The starting design is a nanobody set against a KTSC domain-containing protein from Agrilactobacillus composti. All structures and binding effects described here are computed, and none has been measured.

Target sequence: MIQLIELKLLSQSGNIVTYEFIVESEQRGQVQYNFESGQYRVEQQTITKYPTSYLVHLIAKLAEFSNLNQFPNSYTIAWY

Starting nanobody: EVQLVESGGGLVQAGGSLRLSCAASGFTDDPIIMTWYRQAPGKEREWVAAIDEDGHAAYADSVKGRFTISRDNSKNTVYLQMNSLKPEDTAVYYCNVLANISKGIREQYWGQGTQVTVSS

Here is the predicted structure of the unmutated complex.
């Protein structure tokens, strides 16, 4: 079974990108990622309902965007 | 007081191996996600690998197959086994911990870093 997080870019200001995420087409929240420091802030109530692997994949993907210096307007994270 | 102490850095020849450790202390709850980052001179901090409390790990493409992240929850310690090291792996490696500080509230903590230098 494939797990999903959908992302939509909300803003980019200074060194911080803000994405809306939707977990399993059910629960939405926001994440801020500082691509200079690697610091992140995630709206906790939505994603804490799910196994922590969801948070790991969310942050790993944002980190990948940071490593490539490319922040897409939308993206779908999928894994087994 | 929360403390993160990295160790295991050093100088190594290309193709060699190093094992980094980060011991986390002073946390009320066990760390949720433990992460390694690295920063080379003049570059932004790069995410390397992360591992959650259940042992699920993810890696940056640049280290996949060469680096292995692991954790010992009884010691609140995360490890990074680095094999087949390349000069481009030269960086200060930082430990990051995401932990609960109260019900439903999570914060990130950073270590001071340990230097890894890979010579050709």
């Amino acid at each position: 079974m494939i797990q999903l997080i959908e992302l939509k870019l909300l803003s980019q200001s200074g060194n911080i990108v803000t994405y809306e995420f939707i977990v399993e087409s059910e629960q939405r929240g926001q994440v801020q990622y500082n691509f200079e420091s690697g610091q992140y802030r995630v709206e906790q109530q939505t994603i804490t309902k799910y196994p922590t692997s969801y948070l790991v994949h969310l942050i790993a993907k944002l980190a990948e965007f940071s490593n490539l210096n490319q922040f897409p307007n939308s993206y779908t994270i999928a894994w087994y | 007081e929360v403390q993160l102490v990295e160790s295991g850095g050093g100088l190594v020849q290309a193709g060699g191996s190093l094992r980094l450790s980060c011991a986390a202390s002073g946390f009320t709850d066990d760390p949720i996600i433990m992460t390694w980052y690295r920063q080379a001179p003049g570059k932004e901090r790069e995410w390397v690998a992360a591992i959650d409390e259940d042992g699920h790990a993810a890696y940056a493409d640049s280290v996949k197959g060469r680096f292995t992240i692991s954790r010992d929850n009884s010691k609140n310690t995360v490890y990074l086994q680095m094999n087949s090291l390349k000069p481009e792996d030269t960086a200060v490696y930082y430990c990051n911990v995401l932990a609960n500080i109260s019900k439903g509230i999570r914060e990130q903590y950073w270590g001071q870093g340990t230097q890894v230098t890979v010579s050709s």

Residues are numbered sequentially along each chain, not by an antibody scheme. The binder's CDR1 and CDR2 meet a target helix around Thr52 to Val56, and its framework Trp47 rests farther along, on Ala60 and Ala63. CDR3 and nearby framework residues lie along the target's Gly38 to Gln44 strand and the adjoining loops. Each mutant is compared with the reference, the best design so far, which at first is this one.

## Mutant 1: D52F

What is the verdict on D52F? Prediction: strongly detrimental.

The binder's Asp52, in CDR2, hydrogen-bonds to the target's Thr52 and the backbone of Ser53, and touches Val56. Phenylalanine leaves the binder without a reliable pose. Its ring probably needs more room than this spot offers.

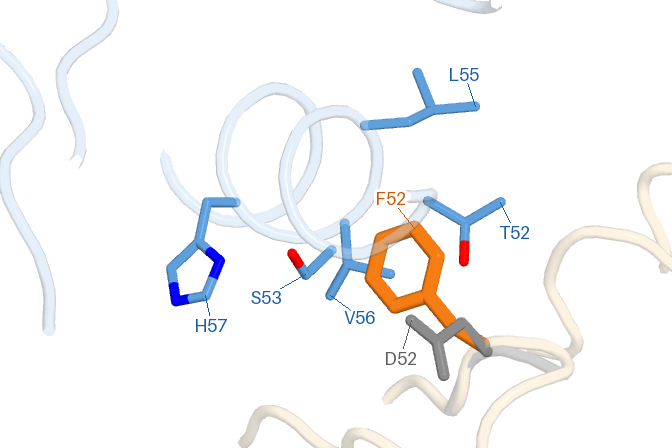
D52F laid onto the reference pose, with the old side chain gray, the new one orange and target residues, including Thr52, Ser53 and Val56, blue. Only one of the repeated predictions is pictured each time, with dashes for its possible hydrogen bonds; some don't hold up in repeat predictions, and the text doesn't count them.

## Mutant 2: D52S

D52S would impair recognition of the target: true? Prediction: not true; recognition stays about steady.

Serine keeps contact with the target's Thr52 but gives up both hydrogen bonds and the Val56 contact. Those bonds therefore seem dispensable, provided the side chain stays small. The reference keeps aspartate.

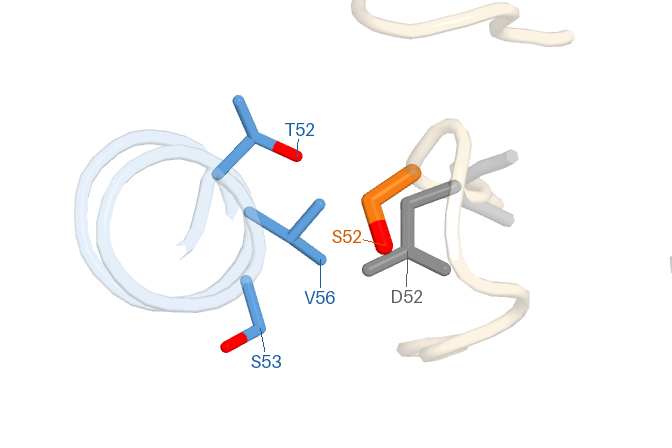
D52S beside the target's Thr52, Ser53 and Val56.

## Mutant 3: I32Y

Does I32Y hurt binding? Prediction: yes, badly.

The binder's Ile32, in CDR1, leans on the target's Thr52. With tyrosine, the complex cannot be modelled with confidence. A long aromatic group may be a poor substitute for a compact, branched one here.

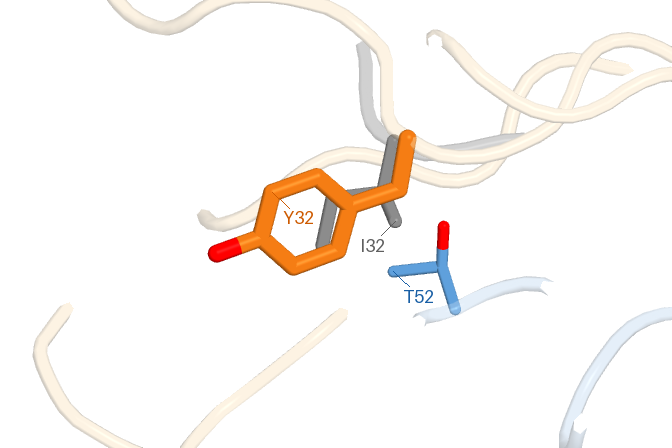
I32Y next to the target's Thr52.

## Mutant 4: G104E

With G104E, would the complex be more or less stable? Prediction: about equally stable.

The binder's Gly104, in CDR3, only grazes the target's Gln44. Glutamate forms a backbone-to-backbone hydrogen bond with it, while the binder's Arg106 gains a similar bond to the target's Val42 and a contact with Leu55. These additions bring no clear benefit, so glycine stays.

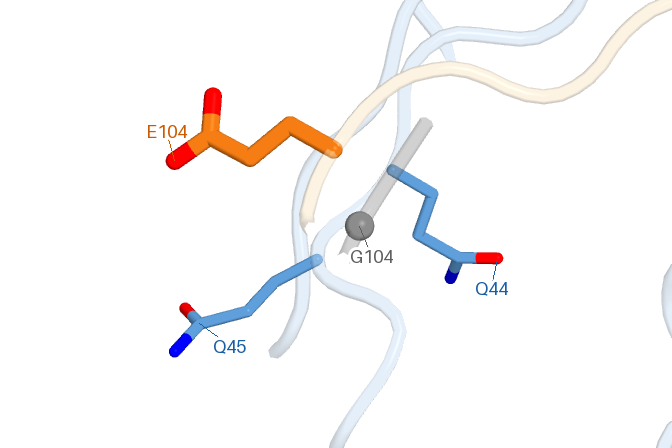
G104E near the target's Gln44 and Gln45, with the old binder laid onto the new pose.

## Mutant 5: I105T

Does the I105T mutant hold onto the target as well as before? Prediction: no, it holds less well.

The binder's Ile105 has no lasting contact with the target, yet threonine makes the pose uncertain. The contacts do not explain this, though isoleucine may help shape CDR3.

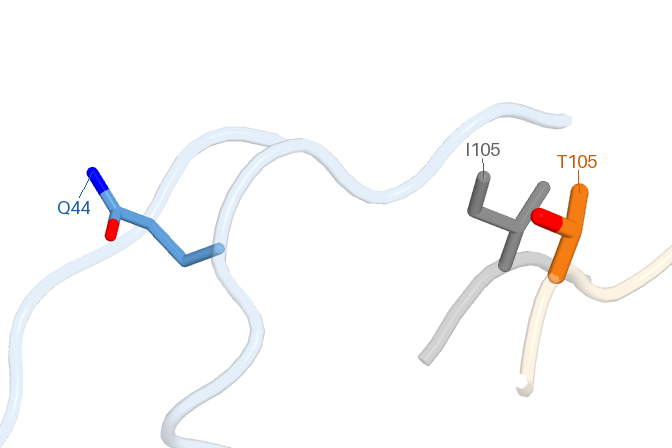
I105T and the target's Gln44.

## Mutant 6: R106K

How should we judge R106K? Prediction: detrimental.

The binder's Arg106, in CDR3, lies against the target's Gln44 and Thr48. Lysine preserves the positive charge, but no dependable binding arrangement emerges. This suggests that arginine's broad, flat guanidinium group offers something that charge alone does not.

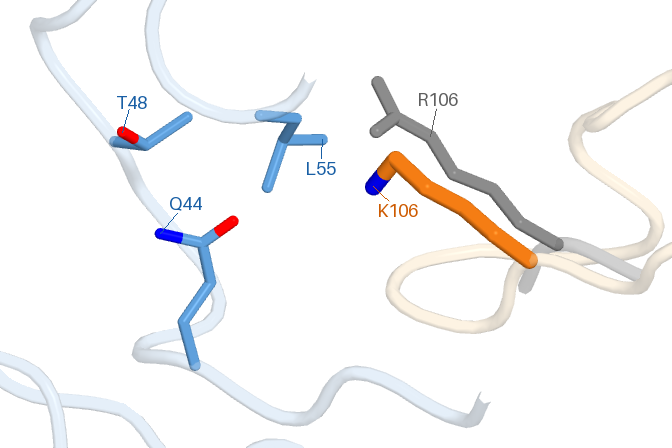
R106K with the target's Gln44, Thr48 and Leu55.

## Mutant 7: I33Y

Is it true that I33Y would impair recognition? Prediction: true, recognition would suffer.

The binder's Ile33, in CDR1, meets the target's Leu55 and Val56, a natural match of aliphatic side chains. Tyrosine leaves the binder's placement in doubt, perhaps because its ring and hydroxyl fit this hydrophobic patch poorly.

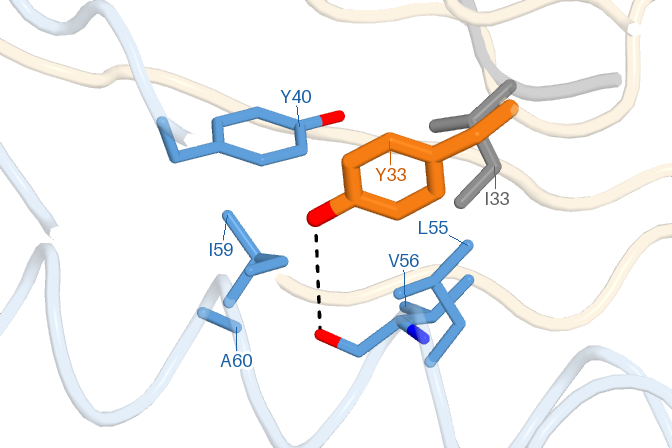
I33Y among target residues including Tyr40, Leu55 and Val56.

## Mutant 8: D52K

Does D52K harm binding? Prediction: yes, severely.

Lysine replaces the binder's short aspartate at the target's Thr52 and Ser53, and no convincing pose remains. Charge reversal may contribute, but length is a simpler inference, since uncharged phenylalanine also fares badly while serine is tolerated.

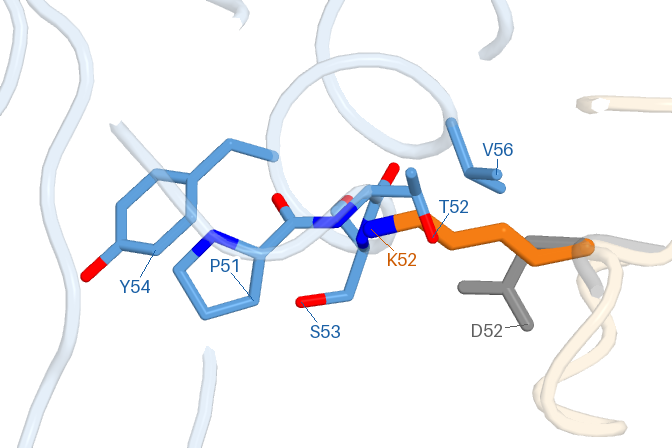
D52K laid onto the reference pose, near the target's Thr52, Ser53 and Val56.

## Mutant 9: H56Y

Would H56Y make the complex more or less stable? Prediction: more stable.

The binder's His56, in CDR2, touches only the target's Ser53. Tyrosine keeps that contact, extends over Val56 and His57, and hydrogen-bonds to His57. The binder's Gln108 also gains a hydrogen bond to the target's Gln39. The longer aromatic side chain appears to cover helix surface that histidine cannot reach. This mutant becomes the reference.

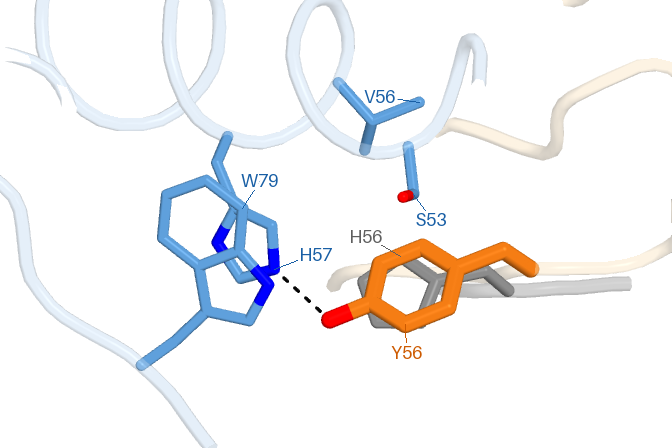
H56Y with the target's Ser53, Val56, His57 and Trp79.

## Mutant 10: D52Q

With D52Q, does the binder hold on as well as before? Prediction: no, far less well.

Glutamine could in principle hydrogen-bond to the target's Thr52 and Ser53, as the binder's aspartate does, yet the model finds no trustworthy pose. Three larger replacements, aromatic, charged and polar, now point to limited space.

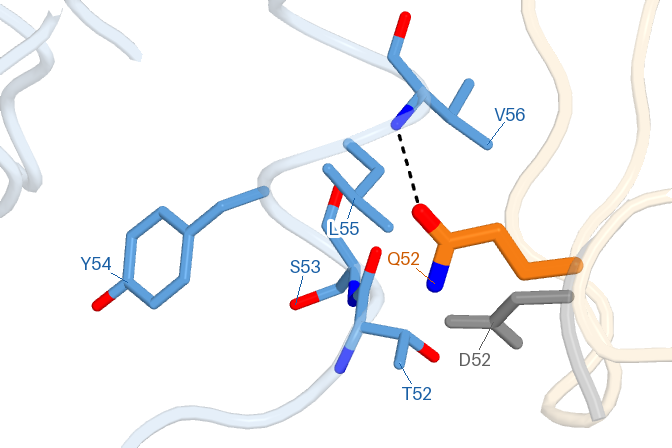
D52Q beside target residues including Thr52, Ser53 and Val56.

## Mutant 11: G104L

And the verdict on G104L? Prediction: beneficial.

In this reference, the binder's Gly104 just brushes the target's Gln45. Leucine makes a backbone-to-backbone hydrogen bond with Gln44 and nestles against Gln44, Gln45, Thr46 and Ile47. The binder's Lys103 now reaches the target's Ile47, and its Arg106 hydrogen-bonds to Gln44 and the Val42 backbone, although its Gln108 loses the bond to Gln39.

Glutamate made the same backbone bonds without a gain, so leucine's nonpolar contact with the loop is the likelier advantage. G104L joins H56Y in the reference.

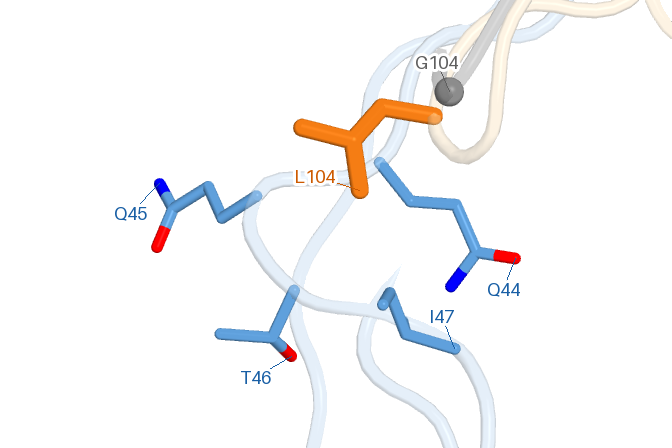
G104L with the target's Gln44, Gln45, Thr46 and Ile47.

## Mutant 12: Y56R

Y56R would impair recognition: true? Prediction: true, and by a wide margin.

The binder's Tyr56 covers the target's Ser53, Val56 and His57. With arginine, the binding mode becomes unresolved. Histidine and tyrosine both support a pose, so this surface seems to prefer a ring to a flexible, charged chain.

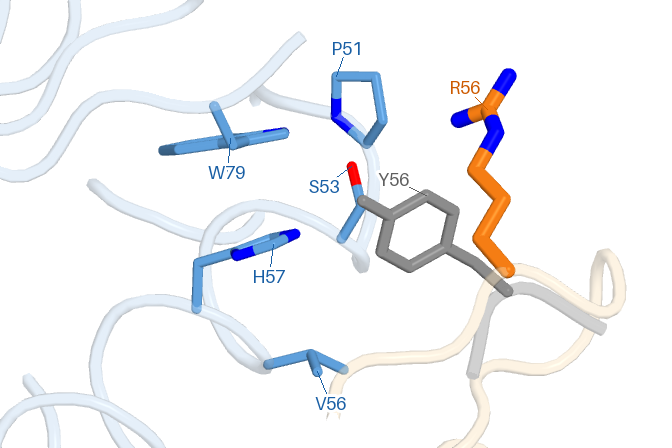
Y56R near target residues including Ser53, Val56 and His57.

## Mutant 13: L98K

Does L98K weaken binding? Prediction: yes, greatly.

The binder's Leu98, in CDR3, sits against the target's Tyr40. The lysine mutant cannot be placed reliably. Burying a charged amine in this nonpolar contact would probably cost too much in lost hydration.

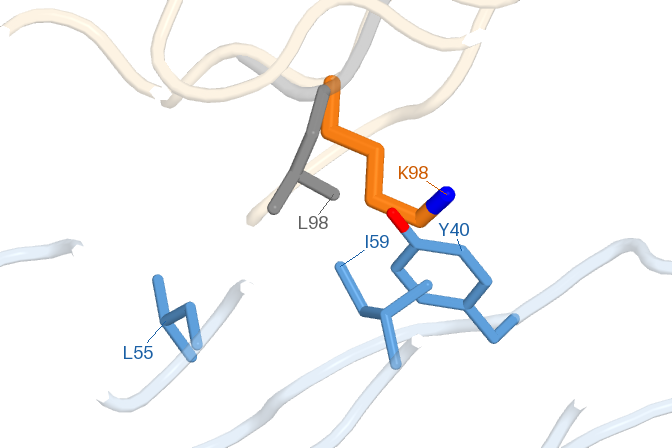
L98K laid onto the reference pose, with the target's Tyr40, Leu55 and Ile59.

## Mutant 14: L104H

Would L104H leave the complex more or less stable? Prediction: less stable.

Histidine at binder position 104 keeps the backbone bond to the target's Gln44, but of leucine's packing partners, Gln44 through Ile47, it retains only Thr46. This supports the idea that the side chain's fit to the loop makes the difference.

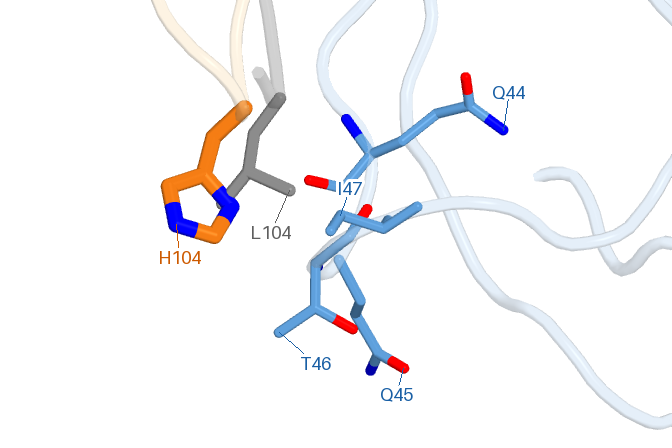
L104H with the target's Gln44, Gln45, Thr46 and Ile47.

## Mutant 15: I33N

Does the I33N mutant keep as good a hold on the target? Prediction: no, its hold is much weaker.

Where the binder's Ile33 presses against the target's Leu55 and Val56, asparagine only skims them and Thr52. The binder's Asp52 also loses touch with Val56. Taken with the tyrosine result, this suggests that the patch needs both nonpolar chemistry and moderate size.

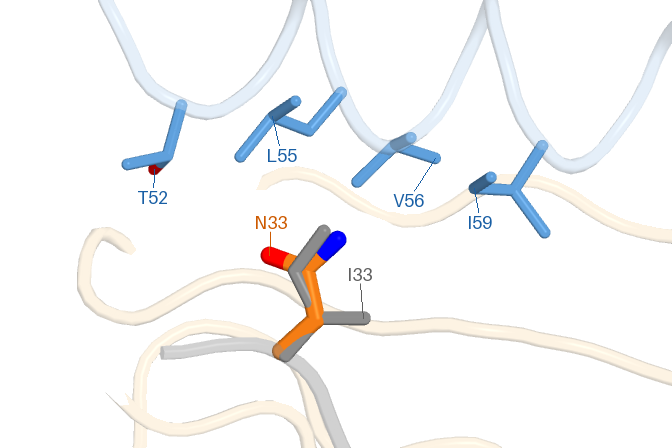
I33N near the target's Thr52, Leu55, Val56 and Ile59.

## Mutant 16: E107Q

Where do we stand on E107Q? Prediction: detrimental.

The binder's Glu107, in CDR3, lies against the target's Arg41 and forms a salt bridge with it. Glutamine has nearly the same shape but no charge, and makes only glancing contact with Gln39, Tyr40 and Arg41. The lost charge pair is the likely cause.

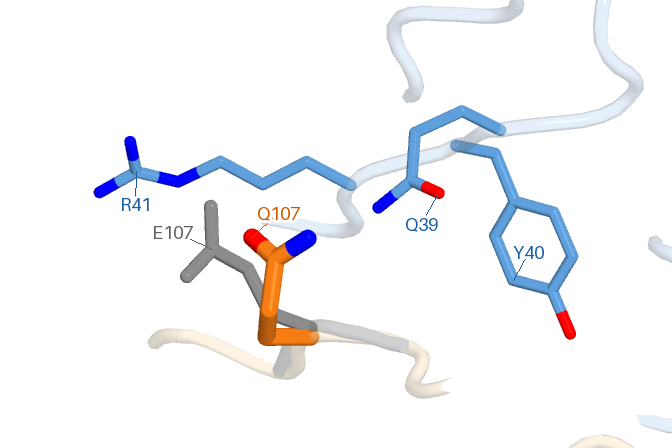
E107Q with the target's Gln39, Tyr40 and Arg41.

## Mutant 17: Q108A

Is it true that Q108A would impair recognition? Prediction: not true; recognition would improve greatly.

The binder's Gln108, in CDR3, contacts the target's Gln39 and Tyr40 and hydrogen-bonds to the Tyr40 backbone. Alanine still touches Tyr40, and uses its own backbone to bond with Gln39 and the Tyr40 backbone. A smaller side chain may let CDR3 settle against the target strand.

The framework contacts change too. The binder's Glu44 meets the target's Asn67, and its Arg45 hydrogen-bonds to Asn67 and the Ser37 backbone. In exchange, the binder's Tyr37 loses its bond to the target's Gly38, its Asp52 leaves Val56, and its Leu104 stops packing against Gln44. This mutant becomes the reference.

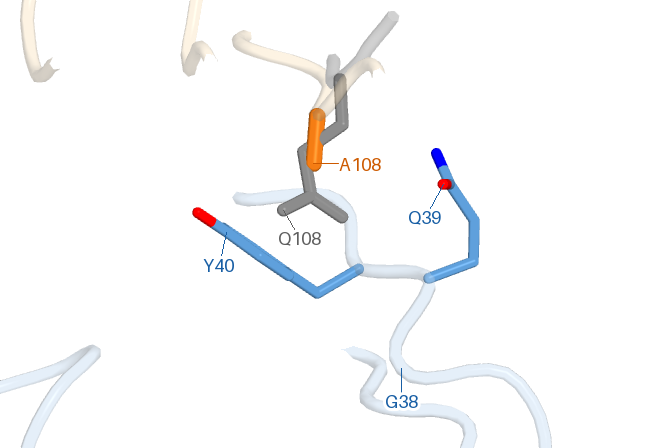
Q108A with the target's Gly38, Gln39 and Tyr40.

## What this target wants

The best design overall carries H56Y, G104L and Q108A. It is predicted to bind far better than the start, with a confidently modelled interface.

Final nanobody: EVQLVESGGGLVQAGGSLRLSCAASGFTDDPIIMTWYRQAPGKEREWVAAIDEDGYAAYADSVKGRFTISRDNSKNTVYLQMNSLKPEDTAVYYCNVLANISKLIREAYWGQGTQVTVSS

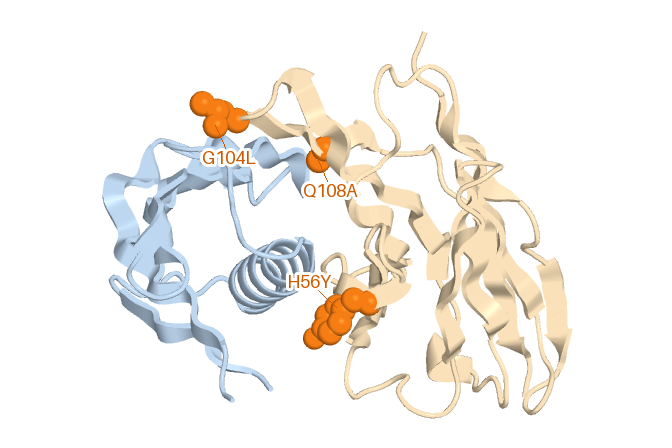
The whole final complex, with the target pale blue, the binder pale orange and side chains that differ from the start as orange spheres.

Against the target's helix, the predictions favor isoleucine at binder positions 32 and 33, a small aspartate or serine at 52, and tyrosine at 56 to reach the target's His57.

Along the target's strand and loop, they favor backbone hydrogen bonding from CDR3, with a small alanine at binder position 108. They also favor leucine at 98 against the target's Tyr40, leucine at 104 against Gln45 to Ile47, arginine at 106 beside Gln44, and glutamate at 107 to pair with Arg41.

They argue against larger side chains at binder position 52, tyrosine at 32 or 33, and positive charge at 56 or 98. They also disfavor polar replacements for Ile33, Leu104 or Ile105, and even the conservative-looking R106K and E107Q.